# Editing a minibinder against an Mrr domain protein

The target is a restriction endonuclease type IV Mrr domain-containing protein from Gammaproteobacteria, possibly one domain of a longer chain.

Target sequence: MSWAQYEKVCEKILKYLFPNDLHGWHSQKRTDDGLNRYDYVCRVRPTTEFWKFVIDHLDSRYVLFEFKNYSGRIKQGQILTTEKYLLERGLRRMAIIMTRVGAEPHAVAMTQGAMREQGKLMLIVNDEKVCEMLHMKERGEDPTDCLFEIADNFLLTLPR

The starting design is an 85-residue minibinder: MKEWKVLIIELAAFKYVKKFAKDLSKKDLEKYIDEAFEKVKKKLEDYGLGDDPEVLKYLKDTVTEYWVERYGLKYDDDDDDDDDD

A model of the two together, with the target as the first chain:
Amino acid sequence: MSWAQYEKVCEKILKYLFPNDLHGWHSQKRTDDGLNRYDYVCRVRPTTEFWKFVIDHLDSRYVLFEFKNYSGRIKQGQILTTEKYLLERGLRRMAIIMTRVGAEPHAVAMTQGAMREQGKLMLIVNDEKVCEMLHMKERGEDPTDCLFEIADNFLLTLPR
Amino acid sequence: MKEWKVLIIELAAFKYVKKFAKDLSKKDLEKYIDEAFEKVKKKLEDYGLGDDPEVLKYLKDTVTEYWVERYGLKYDDDDDDDDDD
Repeated sequence: MSWAQYEKVCEKILKYLFPNDLHGWHSQKRTDDGLNRYDYVCRVRPTTEFWKFVIDHLDSRYVLFEFKNYSGRIKQGQILTTEKYLLERGLRRMAIIMTRVGAEPHAVAMTQGAMREQGKLMLIVNDEKVCEMLHMKERGEDPTDCLFEIADNFLLTLPR
Repeated sequence: MKEWKVLIIELAAFKYVKKFAKDLSKKDLEKYIDEAFEKVKKKLEDYGLGDDPEVLKYLKDTVTEYWVERYGLKYDDDDDDDDDD
């Protein structure tokens, strides 16, 4: 139940930020060893330069949202689960992982490997960045510029 | 109140609401609600919201609702390895 509340708040936020950008909010349930939770897959519209980048350069029609309500940094296991969804679904080359505080270095390294080896972009977005996007929207700015900055920093620092 | 403020309050309040054992006394529950309220209030000050009476009322109501629903008498099943969700 606590995860359901967190997921609902995150969903409200994303719909407020990207009301015309994201379409078809599909909730998925996985029932393997009981470790997976519901996530959302959305169809992307080319409404901003960031979403055009996702469609055109990542060849991704969809974006996966994962809502990770951990008090601590997320670990490699949570990245592996997300990466598997991208590999198994086709045209799902991008995920946004919403976390409270971010990821451990080994989890970050795994996201870097996924991008280098398979062109799968997994952005880790913490509560501070979510609040920044909300402020940008209030100021009439484009909140996807925040996502693009995160992606740019990730790509520019990608190890070989 | 403008929607972006509501969303920030709801996200911030959720961050500090914790899971506890089901047998809390009323005094302990009130203490934890007050503690969470003060932590979220300090966070909201970073966004310039910490002294608006309407914001503070909504914050208190939200923190109270989350604590009563989640931590007074219920367990949550999640993937987190600690007792803080």

The site lies mainly on helices near the target's two ends, spanning Ser2 to Tyr16 and Asp127 to Glu138, with Arg100 in a loop. All structures and binding effects here come from computation rather than experiment. Each step edits the binder's template, the best design so far.

## L7V/D85S

These edits shorten Leu7 in the binder's first helix and neutralize its terminal Asp85. The starting design has no reliable pose, so neither has known contacts. The variant ranks worse and also lacks a dependable placement, leaving the reason unclear.

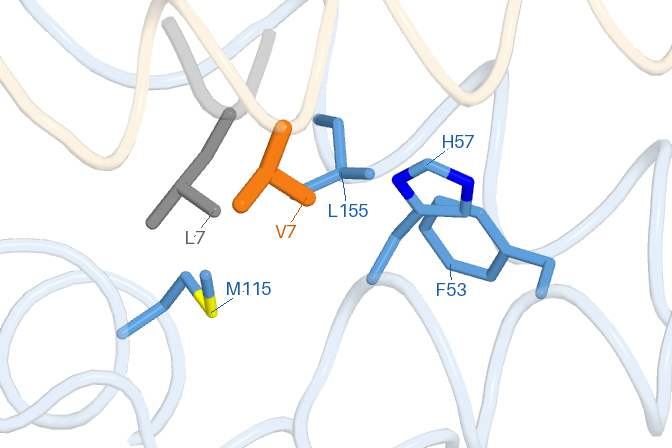
L7V near target Phe53, His57, Met115 and Leu155, with the old binder laid onto the new pose (old side chain gray, new orange, target residues blue). In every panel, a dashed line is a polar contact in that particular model; some don't hold up in repeat predictions, and the text doesn't count them.

## I8T/Y47A/D79P

Ile8 in the first helix becomes polar, Tyr47 in the second loses its ring, and loop residue Asp79 becomes proline. None has established contacts. The combination underperforms in silico, with no trustworthy pose to explain why.

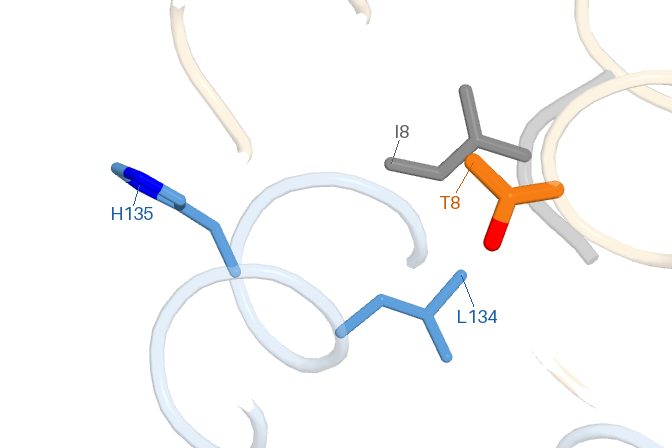
I8T with target Leu134 and His135.

## E3A/K43Q

Glu3 and Lys43, in the first and second helices of the still unplaced binder, lose their charges. The pair is computed to be unfavorable. Docking remains uncertain, and the starting design stays the template.

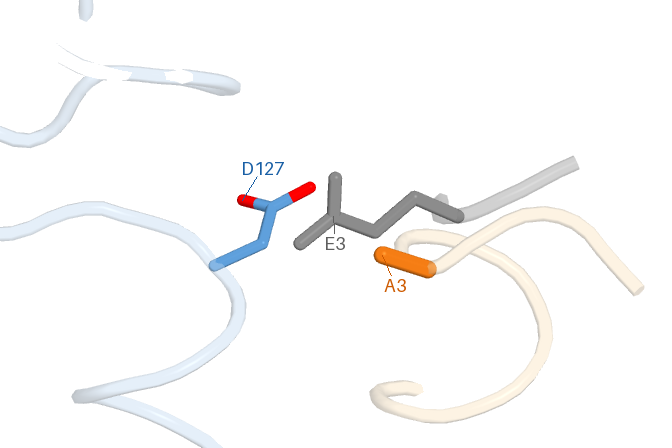
E3A near target Asp127, with the old binder laid onto the new pose.

## W4S

Trp4, early in the first helix and without defined contacts, becomes a small, polar serine. This edit outperforms the start in silico and is carried forward. A credible pose emerges, with Ser4 resting against the target's Tyr16 and Glu138 and hydrogen bonding to the latter. The indole may have been too bulky to let the helix settle here.

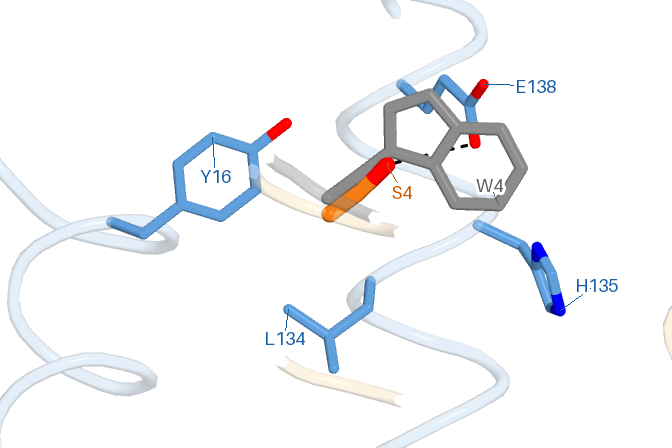
W4S with target Tyr16, Leu134, His135 and Glu138.

## E3K/F14L

Both edits fall in the first helix, where Glu3 lies against the target's Tyr16 and Phe14 against its Ser2, Gln5 and Tyr6. The variant ranks better and becomes the template. Lys3 keeps the Tyr16 contact, while Leu14 exchanges Ser2 for Val9. Leucine may fit this surface more snugly, or the charge reversal may help; the pair cannot separate these effects.

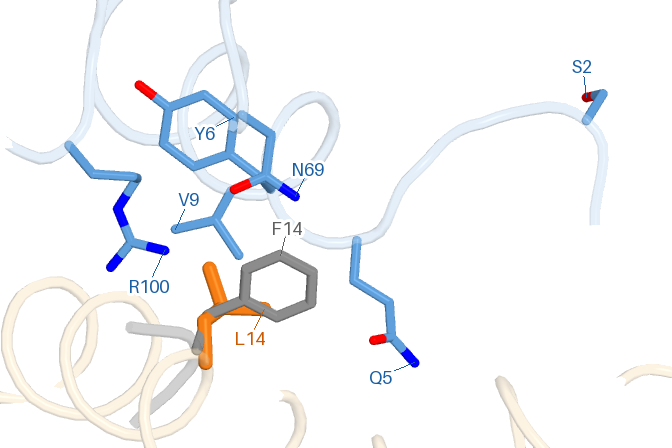
F14L with target Ser2, Gln5, Tyr6 and Val9.

## I8Y

Ile8, which sits against the target's Cys131, Leu134 and His135, becomes aromatic. The edit is expected to reduce affinity and is dropped. Tyr8 retains only Cys131, although the binder's Tyr47 now reaches His135. The rigid ring probably fits this patch less well than an aliphatic chain.

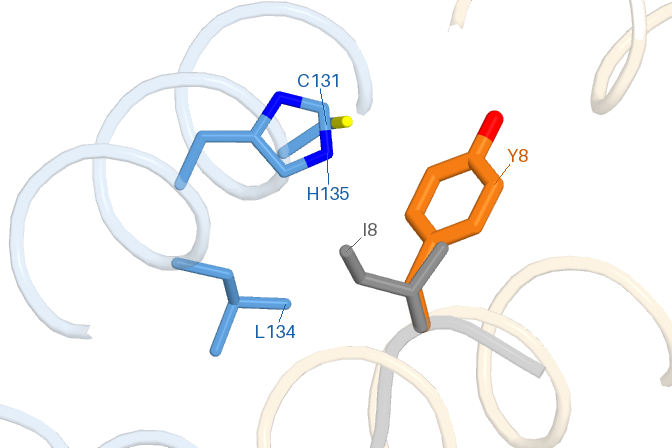
I8Y with target Cys131, Leu134 and His135.

## L11V/E69D

Both side chains get shorter. Leu11, in the first helix, nestles among the target's Tyr6, Val9, Ile13, Asp127 and Val130, its backbone hydrogen bonded to Arg100. Glu69, in the third helix, hydrogen bonds to the target's Gln5 and forms a salt bridge with its Lys8.

The variant ranks far worse, and the pose is no longer reliable. Valine may underfill the largely hydrophobic pocket, though aspartate's shorter reach could also contribute.

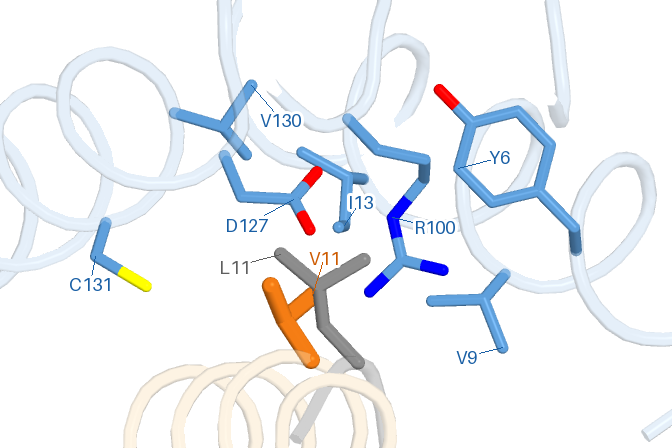
L11V with target Tyr6, Val9, Ile13, Asp127 and Val130.

## L11A/Y66I

Leu11 is cut back to a methyl group in that same pocket. Third-helix Tyr66, which meets the target's Gln5 through packing and a backbone hydrogen bond, becomes isoleucine. The pair is computed to be strongly unfavorable, and no dependable pose survives. An emptied pocket is a plausible cause, but Y66I may share responsibility.

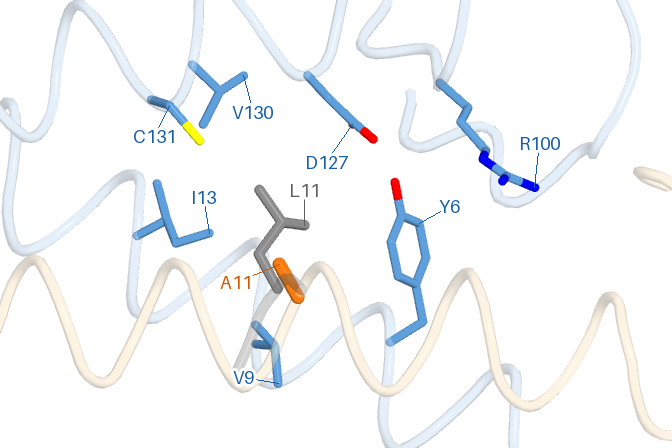
L11A with target Tyr6, Val9, Ile13, Asp127 and Val130.

## K5R/D46K/D81Y

Lys5 in the first helix, Asp46 in the second and Asp81 in the tail all lack persistent target contacts. Together their replacements are expected to enhance affinity, and all are kept.

Arg5 forms a salt bridge with the target's Glu138, and the binder's Tyr47 gains contact with His135. Lys46 and Tyr81 find no stable partner at this stage. The bridge is the most visible explanation, although reducing the binder's negative charge could also suit this acidic part of the site.

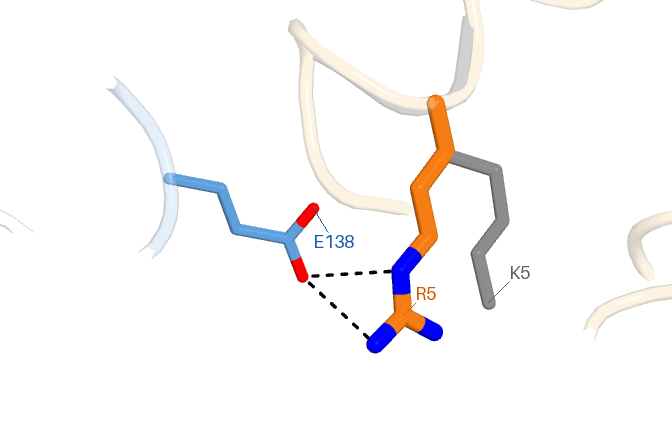
K5R with target Glu138.

## K2A/I8V/E69A

Three binder side chains shrink. Lys2, just before the first helix, touches the target's Glu138; Ile8 covers Cys131, Leu134 and His135; and Glu69 now only grazes Gln5. The variant underperforms by a wide margin in silico.

Ala2 and Ala69 keep the same neighbors, while Val8 loses His135. Thinner packing and the removal of a positive charge near Glu138 may matter, but these modest contact changes do not explain so large a drop.

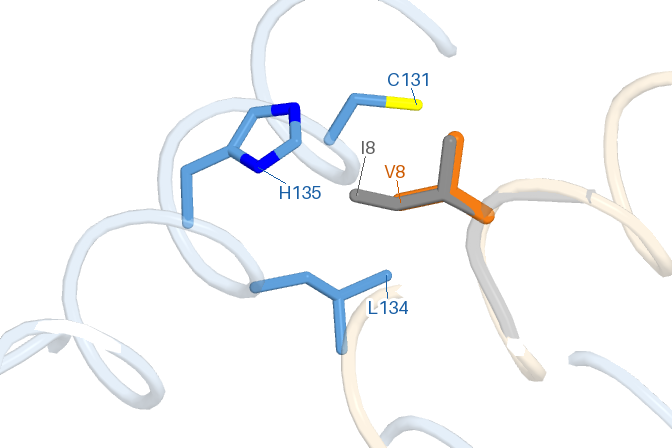
I8V with target Cys131, Leu134 and His135.

## E10D/L11K

In the first helix, Glu10 lies against the target's Val9 and forms a salt bridge with its Lys12, while Leu11 fills the adjacent pocket. Shortening one and charging the other is expected to reduce affinity sharply. The binder loses its well-defined placement. Burying lysine among hydrophobic residues is probably costly, and aspartate may fall short of Lys12.

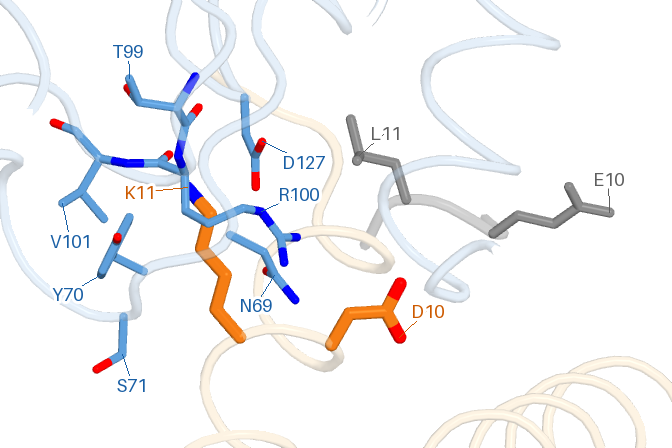
E10D/L11K laid onto the earlier design's pose, with target Asn69, Tyr70, Arg100, Val101 and Asp127.

## A12L/K15G

Further along the first helix, Ala12 makes no lasting target contact and Lys15 brushes the target's Arg100 and Val101. The pair is computed to be favorable and enters the template.

Leu12 reaches the target's Cys131 and Gly15 stays marginally in touch with Arg100, while the binder's Ile8 loses His135. Added hydrophobic packing and less positive charge beside Arg100 are both plausible benefits.

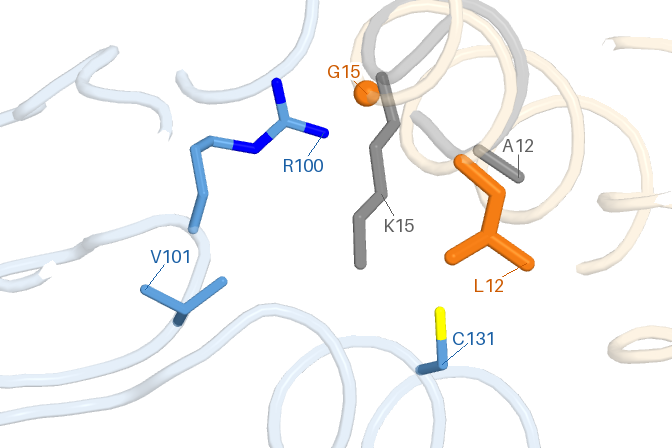
A12L/K15G with target Arg100, Val101 and Cys131.

## V63I/R70E

In the third helix, Val63 has no regular target partner and Arg70 hydrogen bonds to the target's Ser2. The variant ranks about level with the template, which stays unchanged. Ile63 remains off the interface, and Glu70 bonds to the backbone of the target's Met1. One peripheral hydrogen bond seems to stand in for another.

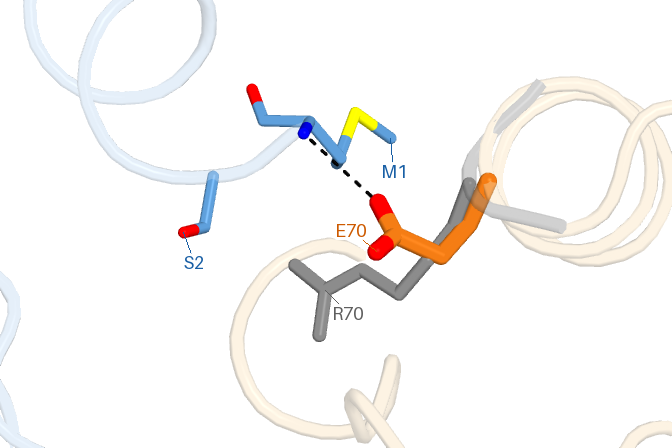
R70E with target Met1 and Ser2.

## I8M/Y66L

Ile8 now contacts the target's Cys131 and Leu134, and Tyr66 leans on its Gln5. Changing them to methionine and leucine outperforms the template in silico, so both edits are carried forward.

Met8 keeps the same partners, and Leu66 scarcely reaches Gln5. Flexible methionine may mold to the patch better, but the contacts show no clear gain and neither edit can be credited alone.

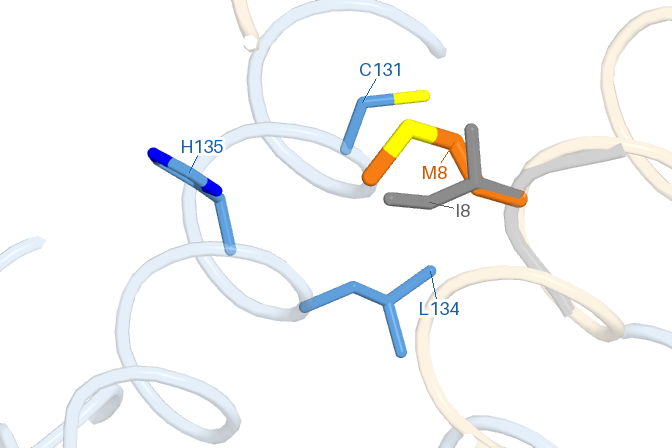
I8M with target Cys131, Leu134 and His135.

## S4D/R5L

Ser4 sits against the target's Tyr16 and Leu134 and hydrogen bonds to Glu138, which also forms a salt bridge with the binder's Arg5. Making the first acidic and the second hydrophobic ranks worse, and the template stands.

Asp4 hydrogen bonds to His135 but leaves Tyr16 and brings its negative charge close to Glu138, while Leu5 loses steady contact. Elsewhere, binder residues Met8, Leu12 and Lys18 gain the target's His135, Asp127 and Asn69, respectively. Repulsion and the lost salt bridge probably outweigh these additions.

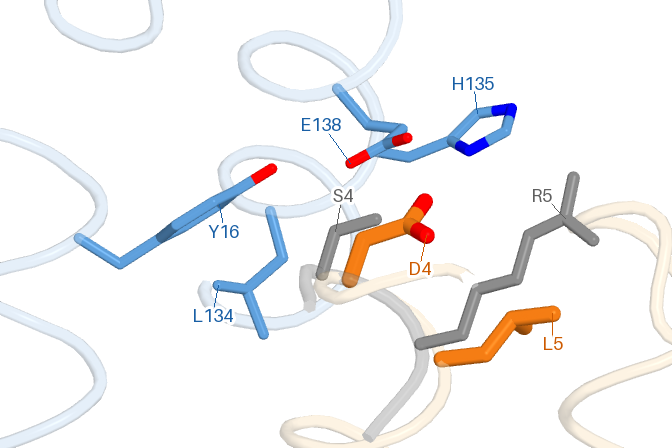
S4D/R5L with target Tyr16, Leu134, His135 and Glu138.

## The resulting design

The best design overall comes from the I8M/Y66L step and carries E3K/W4S/K5R/I8M/A12L/F14L/K15G/D46K/Y66L/D81Y. It ranks far better than the start, and its interface is predicted with confidence.

Final sequence: MKKSRVLMIELLALGYVKKFAKDLSKKDLEKYIDEAFEKVKKKLEKYGLGDDPEVLKYLKDTVTELWVERYGLKYDDDDDYDDDD

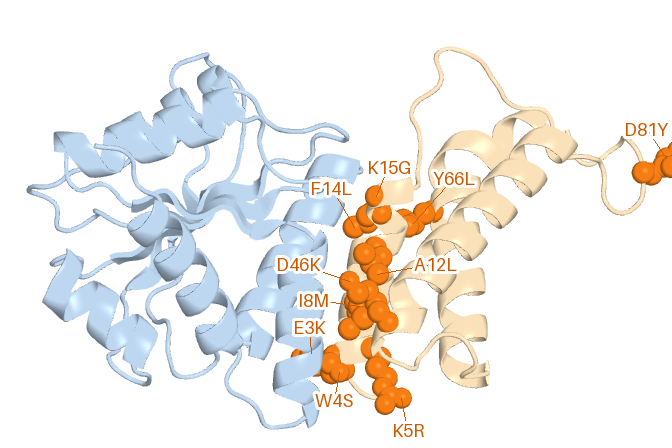
The final complex, with the target pale blue, the binder pale orange and side chains that differ from the start as orange spheres.

## What this target wants

The predictions favor a binder whose first helix lays aliphatic side chains across the site. Leu11 appears central, contacting the target's Tyr6, Ile13, Asp127 and Val130, with its backbone bonded to Arg100. Around it, Leu7 meets the target's Lys12, Ile13, Tyr16 and Leu134; Met8 covers Cys131 and Leu134; Leu12 adds to Cys131; and Leu14 rests on Gln5 and Val9.

Polar contacts frame this core. The target's Glu138 is best served by a small hydrogen-bond donor at binder position 4 and arginine at 5, while its Lys12 pairs with the binder's Glu10. In the final model, second-helix Lys46 bridges to the target's Glu128 and Tyr47 lies on Cys131 and His135. Third-helix Glu69 and Arg70 hydrogen bond to the target's Gln5 and Ser2, though position 70 appears tolerant of change.

The predictions argue against tryptophan at binder position 4 and tyrosine at 8, both tested alone. From combined edits, they also discourage shrinking Ile8 or Leu11, charging position 11, and placing an acid beside the target's Glu138 while removing its salt-bridge partner.